Interviewer: The target is a DUF2158 domain-containing protein from Dyadobacter.

Target sequence: MDTLKFMKGDWVKEKGNDQLMQVDDYQIVETVVCPGGSASLPVTKRVFSGKVWCTWVNENKAVITQPFWEDDLEPASYRQESVRAYPSLNHTH

Starting antibody Fv: VH: QVQLVQSGAEVKKPGSSVKVSCKASGGTPIVYYDHWVRQAPGQGLEYLGYIRSEIGYINYNEKFKGRVTITADKSTSTAYMELSSLRSEDTAVYYCAREELVLGLDYYDYWGQGTMVTVSS VL: DVVMTQSPLSLPVTLGQPASISCRSSQSLVSGNGQNALYWFQQRPGQSPRRLIYKASNRDSGVPDRFSGSGSGTDFTLKISRVEAEDVGVYYCMQDLGKPPTFGQGTKLEIK

Predicted starting complex, target first:
């Protein structure tokens, strides 16, 4: 099993772009293949698309999730100097 | 404070299917994952898959490929897990769990109460 | 699949004493960014599981500071500095780097 370059929650950016994003998960897609012989029924096969789902908040405070080529992503750092012990958006305790 | 309420216990015959629901309330999630996990009596935990309802992305454990279907209805805040071609070894408590990510902050973990599914002839 | 092996499987402990649970993975859980995809869960008797620790060492909100996680790569440890009666239950490690996510067998913590 190959070691994944990124994991959920990792901070990344697209090469040549300053937009920070967080990794969701690797995008797995299903494709239809015909295993041998013309009489064989098609089956689905799960394959890595080459892209990673990433999430960020845009200028309008909307949450955006889109896939990006893994090869176009690089590690990034996010400094959260005022981070609290609980999330501000969905906190109810 | 998210609450997850699952559908009631079911008794099924081998070869049939079961569909378990998981209704979420009490939250305004930004990024979340609805996971499904099962636990056979006296045994450990086994992962089934998750759905990212906001984008429609689903990831299954390959062990259950072709037997597990995970869906969601965003209008009712309900996730579903359907397991087909049931066998006696599918007897377990089935849990839904919601993982919420607040950007740059902590992850939050909420679990349903579990749904006992018994497969017997 | 990544195999997660816990030890011990049964852990009797005296109240107020420390407890330590080991978890070993069949392959490294370090991502390309150096973080460990290792999680710890607690399941009290008759209850649903609850996550205690994410990414090897970070406590979830509301988890007492007597719980701590450590380790990297393939070897991880959950420690309870002073066991309390409410800590009785089964503890599971889980990895989420290799697909699918997989759990250890569980460690049953009991009070002597």
């Amino acid at each position: 099993m190959d070691t994944l370059k990124f994991m959920k929650g990792d901070w990344v950016k697209e090469k040549g772009n300053d937009q920070l994003m967080q990794v969701d998960d690797y995008q797995i897609v299903e494709t239809v293949v015909c295993p041998g012989g013309s009489a064989s029924l098609p089956v689905t096969k799960r394959v890595f698309s080459g892209k990673v789902w990433c999430t960020w908040v845009n200028e309008n405070k909307a949450v955006i999730t889109q896939p990006f080529w893994e090869d176009d992503l690089e590690p990034a750092s996010y400094r959260q100097e005022s981070v609290r012990a609980y999330p501000s958006l969905n906190h109810t305790h | 404070q998210v609450q997850l309420v699952q559908s009631g216990a079911e008794v099924k015959k081998p070869g049939s299917s079961v569909k378990v629901s998981c209704k979420a309330s009490g939250g305004t999630p930004i990024v979340y994952y609805d996971h499904w996990v099962r636990q056979a009596p006296g045994q450990g935990l086994e992962y089934l898959g998750y759905i990212r309802s906001e984008i429609g992305y689903i990831n299954y454990n390959e062990k259950f490929k072709g037997r597990v279907t995970i869906t969601a209805d965003k209008s009712t805040s309900t996730a579903y897990m359907e397991l087909s071609s049931l066998r006696s070894e599918d007897t377990a408590v089935y849990y839904c769990a919601r993982e919420e990510l607040v950007l740059g902050l902590d992850y939050y973990d909420y679990w349903g109460q579990g749904t006992m599914v018994t497969v017997s002839s | 699949d990544v195999v997660m092996t816990q030890s011990p499987l049964s852990l009797p402990v005296t109240l107020g004493q420390p407890a330590s649970i080991s978890c070993r993975s069949s392959q490294s859980l370090v991502s390309g960014n150096g973080q460990n995809a290792l999680y710890w869960f607690q399941q009290r008797p008759g209850q649903s599981p609850r996550r205690l620790i994410y990414k090897a060492s970070n406590r979830d909100s509301g988890v007492p500071d007597r719980f701590s996680g450590s380790g990297s790569g393939t070897d991880f440890t959950l420690k309870i500095s002073r066991v309390e009666a409410e800590d009785v239950g089964v503890y599971y490690c889980m990895q989420d780097l290799g697909k699918p996510p997989t759990f250890g067998q569980g460690t049953k913590l009991e009070i002597k």

Designer: All structures and binding outcomes here are computed predictions, with no experimental measurement behind them.

Interviewer: Numbering sequentially along the heavy chain (HC) and light chain (LC), the first trial is HC R52K/Y108I. What happens?

Designer: HC Arg52 forms a salt bridge with target Asp24 and hydrogen bonds to target Thr55 and Thr65, while HC Tyr108 grazes target His93. The pair ranks worse, so the start remains the baseline, our best design so far. No reliable pose emerges. Lysine keeps the charge but may not reach several partners as arginine's forked tip does, although either swap could be responsible.

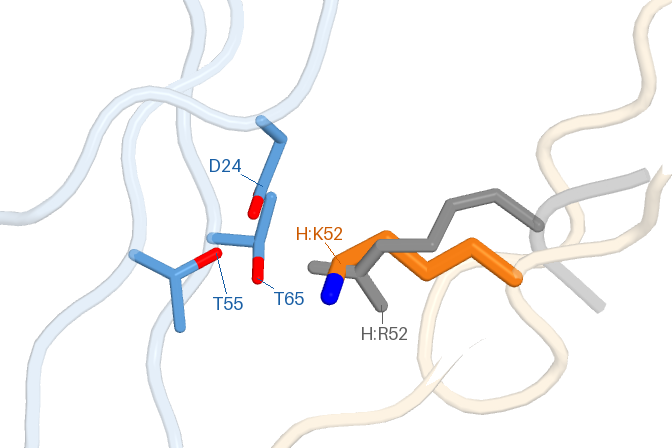
HC R52K is shown with target Asp24, Thr55 and Thr65, the old side chain in gray, the new in orange and target residues in blue. These views use one predicted model apiece and draw its polar contacts as dashes; the text counts only contacts that most of the models share.

Interviewer: What about HC L105E?

Designer: HC Leu105, in CDR-H3, only brushes target Ser88. Computed binding is about level, and the baseline stays. The glutamate finds no lasting contact, which suggests that this side chain contributes little.

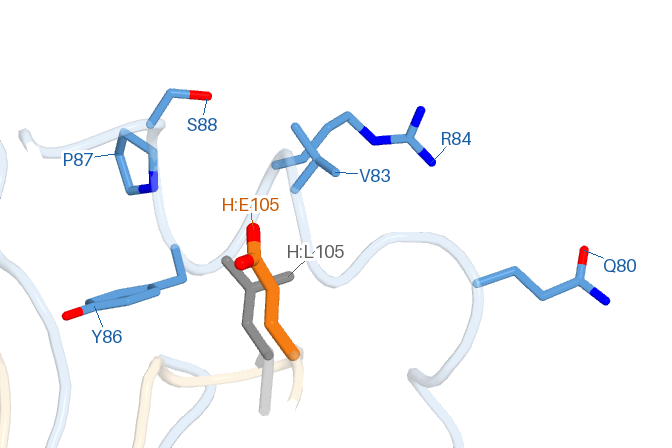
HC L105E is shown with target Tyr86, Pro87 and Ser88.

Interviewer: How does HC Y50E fare?

Designer: HC Tyr50, in CDR-H2, lies against target Asp25 and hydrogen bonds to it. The variant ranks lower and is dropped. Its pose is uncertain, but a likely explanation is that it trades a hydrogen bond donor for a negative charge beside an acidic target residue.

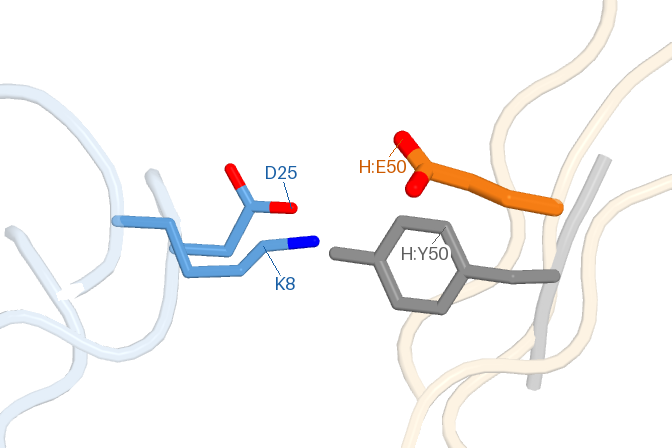
HC Y50E appears with target Lys8 and Asp25.

Interviewer: And HC G104Y/L105F?

Designer: The backbone of HC Gly104 hydrogen bonds to target Gln22, and HC Leu105 has its faint contact with target Ser88. The ranking hardly moves, so neither swap is kept. HC Tyr104 preserves the backbone bond and rests against target Trp11 and Tyr78, and HC Phe105 also meets that tyrosine. The contacts don't explain why this extra packing brings no gain.

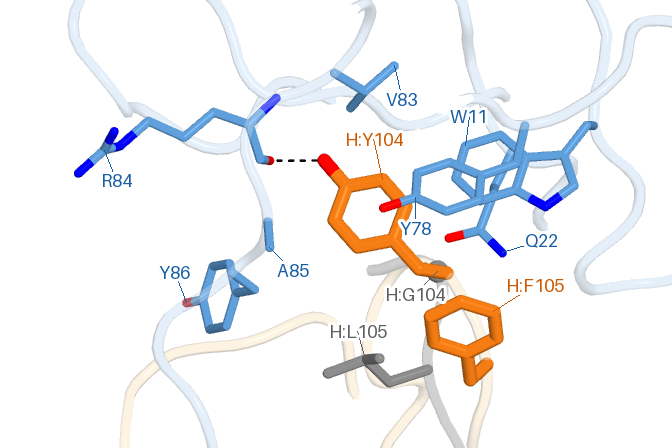
HC G104Y/L105F is drawn with target Trp11, Gln22 and Tyr78.

Interviewer: What comes of HC Y108N/LC N33P?

Designer: HC Tyr108 skims target His93. LC Asn33, in CDR-L1, hydrogen bonds to target Asp10 and sits against it and target Pro75. Computed binding goes down sharply, and the pair is discarded. There is no dependable pose to inspect. Proline cannot donate a hydrogen bond and may distort the loop, but losing the HC tyrosine could also matter, especially as the earlier pair that removed it ranks worse too.

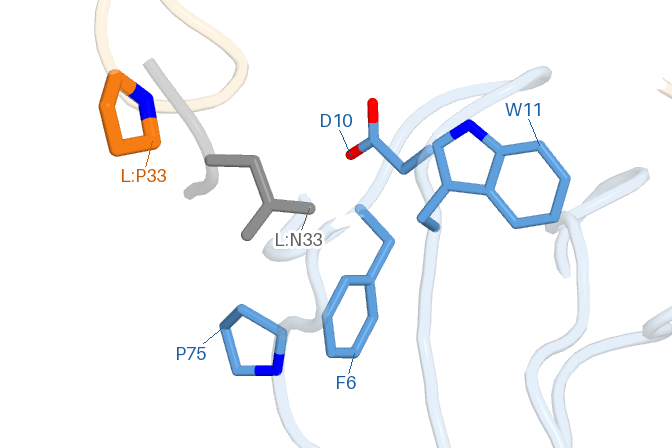
LC N33P is laid onto the earlier design's pose, with target Phe6, Asp10, Trp11 and Pro75.

Interviewer: What does HC E99A do?

Designer: HC Glu99, in CDR-H3, lies against target Lys8 and forms a salt bridge with it. The variant ranks about the same, and the glutamate stays. Alanine makes no consistent target contact. Perhaps the bridge earns little more than it costs to strip water from the two charges.

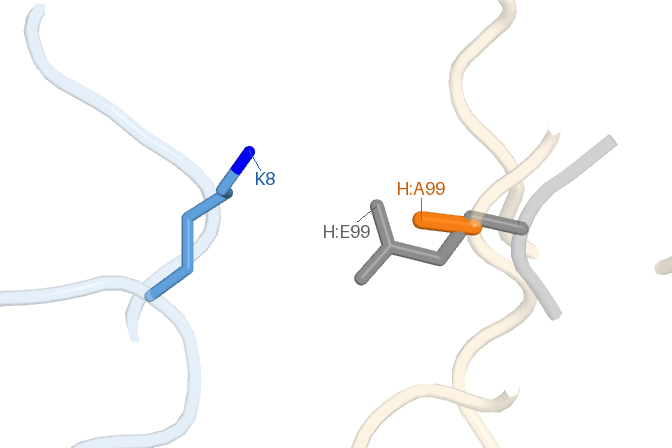
HC E99A is shown beside target Lys8.

Interviewer: How about LC V30L/L97Y?

Designer: LC Val30, in CDR-L1, grazes target Thr3, and LC Leu97, in CDR-L3, only just reaches target Thr3, Leu4 and Met7. This pair ranks better and becomes the baseline. LC Leu30 remains marginal, but LC Tyr97 settles against target Leu4 and hydrogen bonds to its backbone. Elsewhere, HC Val31 gains contact with target Tyr86 and HC Leu101 with target Gly9 and Gln22, while HC Gly104 loses its backbone bond. Tyrosine's reach and hydroxyl plausibly suit the target's N-terminal loop, though neither swap is tested alone.

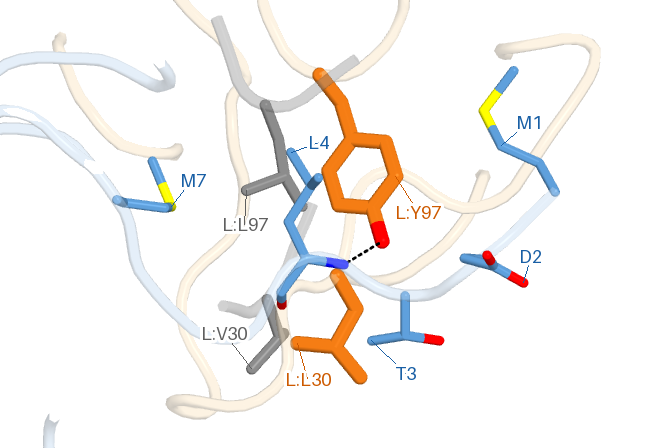
LC V30L/L97Y appears with target Asp2, Thr3, Leu4 and Met7.

Interviewer: Where does HC T28I/I55T land?

Designer: HC Thr28, in CDR-H1, lightly touches target Leu89, Asn90 and His91. HC Ile55, in CDR-H2, rests on target Trp53 and Thr65. The variant ranks far lower, leaving the baseline in place, and its pose is unresolved. A smaller, more polar threonine may cover those target strands poorly, but the effect of HC T28I cannot be separated out.

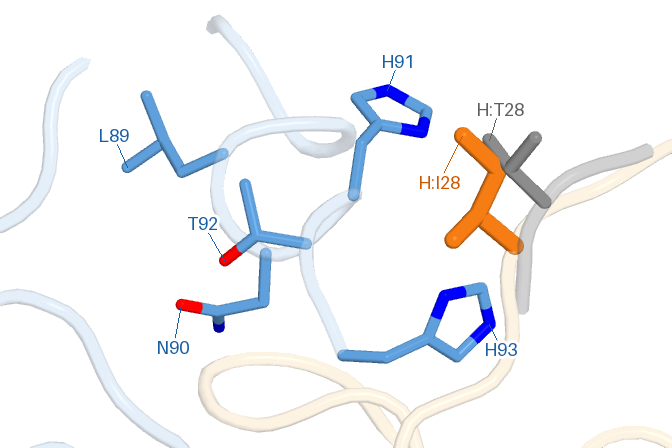
HC T28I is drawn with target Leu89, Asn90 and His91.

Interviewer: And HC V102I?

Designer: HC Val102, in CDR-H3, has a glancing contact with target Tyr86. Computed binding is essentially unchanged, and the swap is left behind. Isoleucine brushes target Gln22 instead, while HC Val31 loses target Tyr86 and HC Leu101 loses target Gly9. Those contacts appear dispensable.

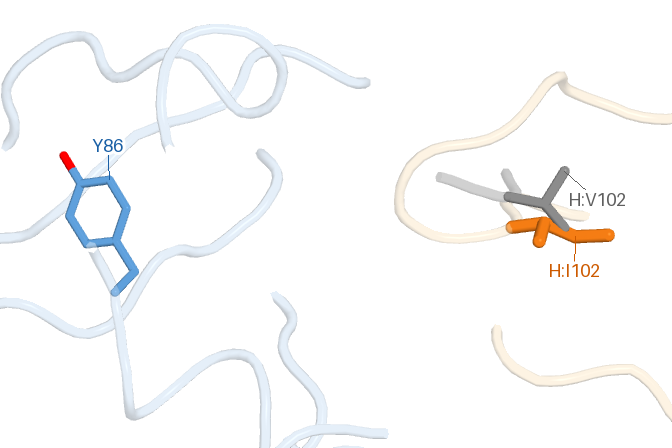
HC V102I is shown with target Tyr86.

Interviewer: What happens with HC V31Y?

Designer: HC Val31, in CDR-H1, sits against target Thr55 and Tyr86. The result is roughly a tie, so valine stays. Tyrosine hydrogen bonds to target Asp24 and contacts both it and target Thr55. However, HC Arg52 loses its bond to that threonine, and HC Leu101 comes away from target Gly9 and Gln22. The gains and losses may cancel.

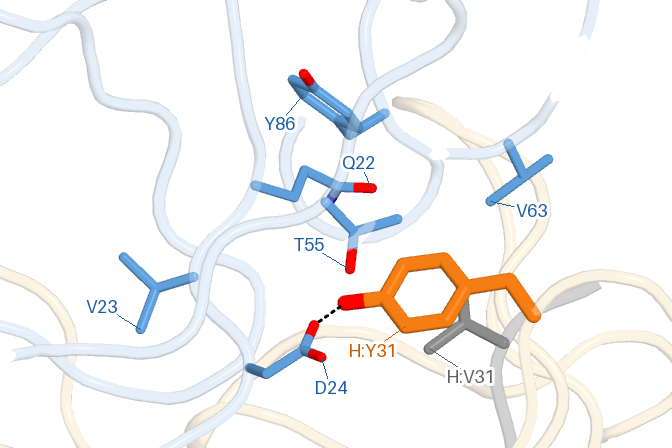
HC V31Y appears with target Asp24, Thr55 and Tyr86.

Interviewer: And its neighbor, with HC I30F?

Designer: HC Ile30 contacts target Val63, Pro87 and Leu89 in this baseline. The swap makes little difference to the ranking and is not adopted. Of those partners phenylalanine keeps only Val63, and HC Tyr107 loses its bond to the backbone of target Lys8. The ring seems to offer nothing beyond what isoleucine supplies.

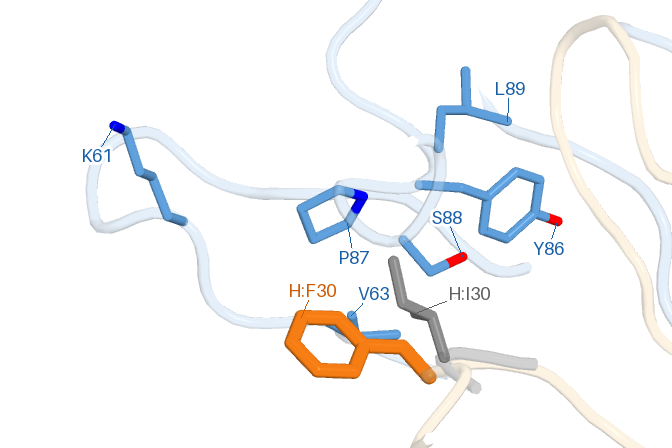
HC I30F is drawn with target Val63, Pro87 and Leu89.

Interviewer: How does HC L101W/L103F compare?

Designer: In CDR-H3, HC Leu101 lies against target Gly9 and Gln22, and HC Leu103 against target Tyr86. Computed binding holds about steady, so the leucines remain. Tryptophan spreads over target Lys8, Gly9, Gln22, Val23 and Asp24, and phenylalanine over target Trp11, Gln22, Thr55, Trp56 and Val57. LC Asn33 gains packing with target Asp10, while HC Val31 loses target Tyr86. Why the broader footprint fails to help is unclear from the contacts.

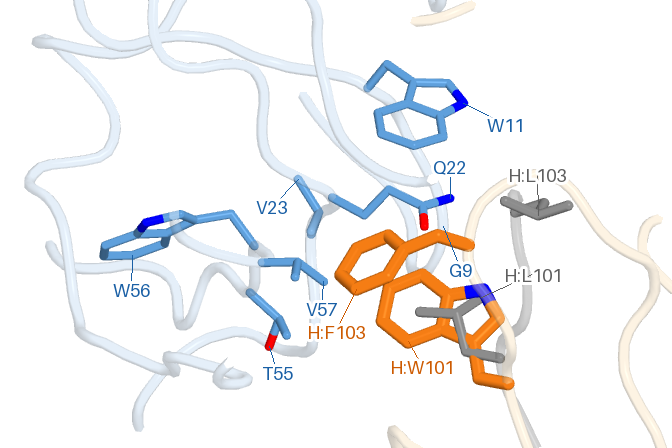
HC L101W/L103F is shown with target Gly9, Trp11, Gln22 and Trp56.

Interviewer: What about LC A37R?

Designer: LC Ala37, in CDR-L1, sits against target Met7. The variant ranks far worse and is set aside. No trustworthy pose is available, but a long, charged side chain probably fits badly where a methyl group meets a nonpolar methionine. Repulsion from target Lys8 might add to the cost.

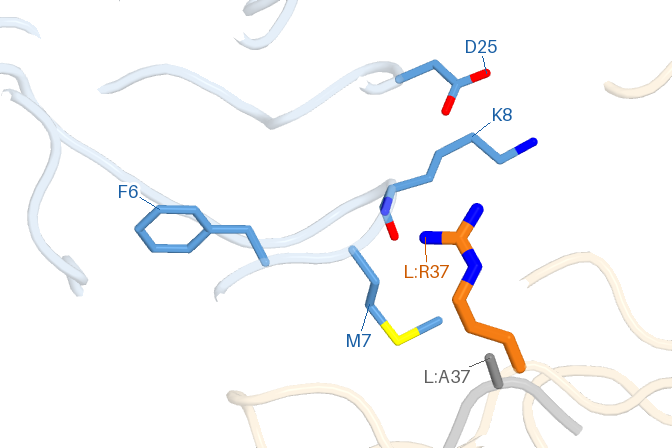
LC A37R appears with target Phe6, Met7, Lys8 and Asp25.

Interviewer: What does HC L105E/LC S31P give?

Designer: HC Leu105 has no stable target contact in this baseline, while LC Ser31, in CDR-L1, touches target Met7. Computed binding goes down, and neither swap carries forward. The glutamate finds no partner and proline still meets the methionine, but LC Gln35 loses its hydrogen bond to target Asp10. Since HC L105E alone is neutral on the earlier baseline, proline is the likelier cause, perhaps through constraining the loop's backbone.

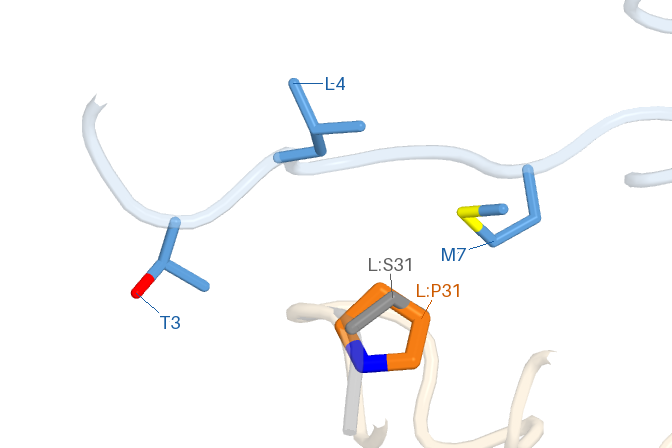
LC S31P is drawn with target Thr3, Leu4 and Met7.

Interviewer: And LC S31H at the same position?

Designer: Again the serine starts against target Met7. This variant ranks higher and takes over as the baseline. Histidine keeps that contact, adds target Leu4 and hydrogen bonds to the backbone of target Phe6. HC Val31 loses target Tyr86 and HC Leu101 loses target Gln22, but a ring that can both pack and hydrogen bond along the target's loop apparently outweighs those losses.

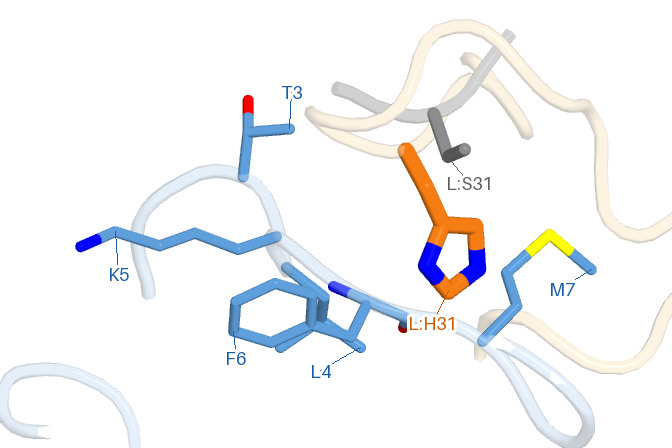
LC S31H is shown with target Leu4, Phe6 and Met7.

Interviewer: How does HC Y33W fare?

Designer: HC Tyr33, in CDR-H1, lies against target Lys8 and Asp24 and hydrogen bonds to the latter. Computed binding goes up, and the swap joins the baseline. Tryptophan keeps both packing partners but hydrogen bonds to target Asp25 instead. HC Tyr57 gains contact with that aspartate and a bond to the backbone of target Tyr26, and HC Leu101 trades target Lys8 for Gln22. HC Arg52 loses its bond to target Thr55. The larger ring may fill the site better while still offering a donor to the acidic patch.

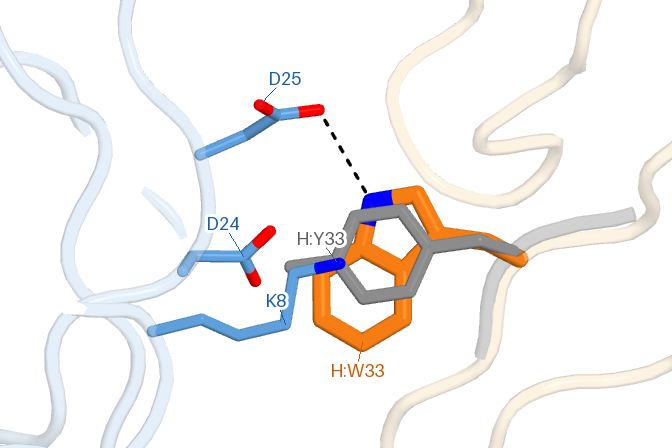
HC Y33W appears with target Lys8, Asp24 and Asp25.

Interviewer: Which design ranks best overall?

Designer: The one carrying HC Y33W and LC V30L/S31H/L97Y. It ranks far better than the start, and its interface is predicted with moderate confidence.

Final sequence: VH: QVQLVQSGAEVKKPGSSVKVSCKASGGTPIVYWDHWVRQAPGQGLEYLGYIRSEIGYINYNEKFKGRVTITADKSTSTAYMELSSLRSEDTAVYYCAREELVLGLDYYDYWGQGTMVTVSS VL: DVVMTQSPLSLPVTLGQPASISCRSSQSLLHGNGQNALYWFQQRPGQSPRRLIYKASNRDSGVPDRFSGSGSGTDFTLKISRVEAEDVGVYYCMQDYGKPPTFGQGTKLEIK

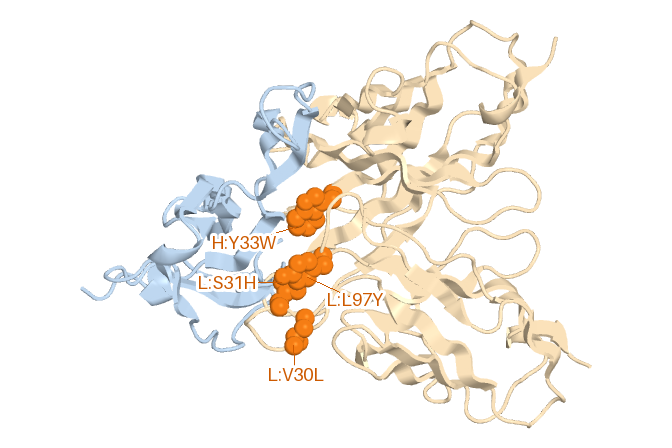
The whole final complex is shown with the target in pale blue, the binder in pale orange and the side chains that differ from the start as orange spheres.

Interviewer: So what does this target want from a binder?

Designer: The predictions favor rings that pack and hydrogen bond at once. Along the target's N-terminal loop, LC His31 and LC Tyr97 cover Leu4 and bond to the target backbone, though the tyrosine's benefit is seen only together with LC V30L. Target Met7 is better served by alanine than arginine at LC position 37, and target Asp10 takes hydrogen bonds from LC Asn33 and Gln35.

Around target Asp24 and Asp25, the favored design supplies aromatic donors, HC Trp33 and Tyr50, and positive charges, HC Arg52 and LC Lys99. Nearby, nonpolar HC Ile55 covers target Trp53 and Thr65, and HC Tyr57 bonds to the backbone of target Tyr26 and Ile28.

The predictions argue against glutamate at HC position 50, arginine at LC position 37 and probably proline in CDR-L1. Paired swaps also suggest caution in replacing HC Arg52, Ile55 or Tyr108. Extra bulk at HC positions 30, 31 and 101 to 105 leaves computed binding about level, so a larger contact area alone is not enough.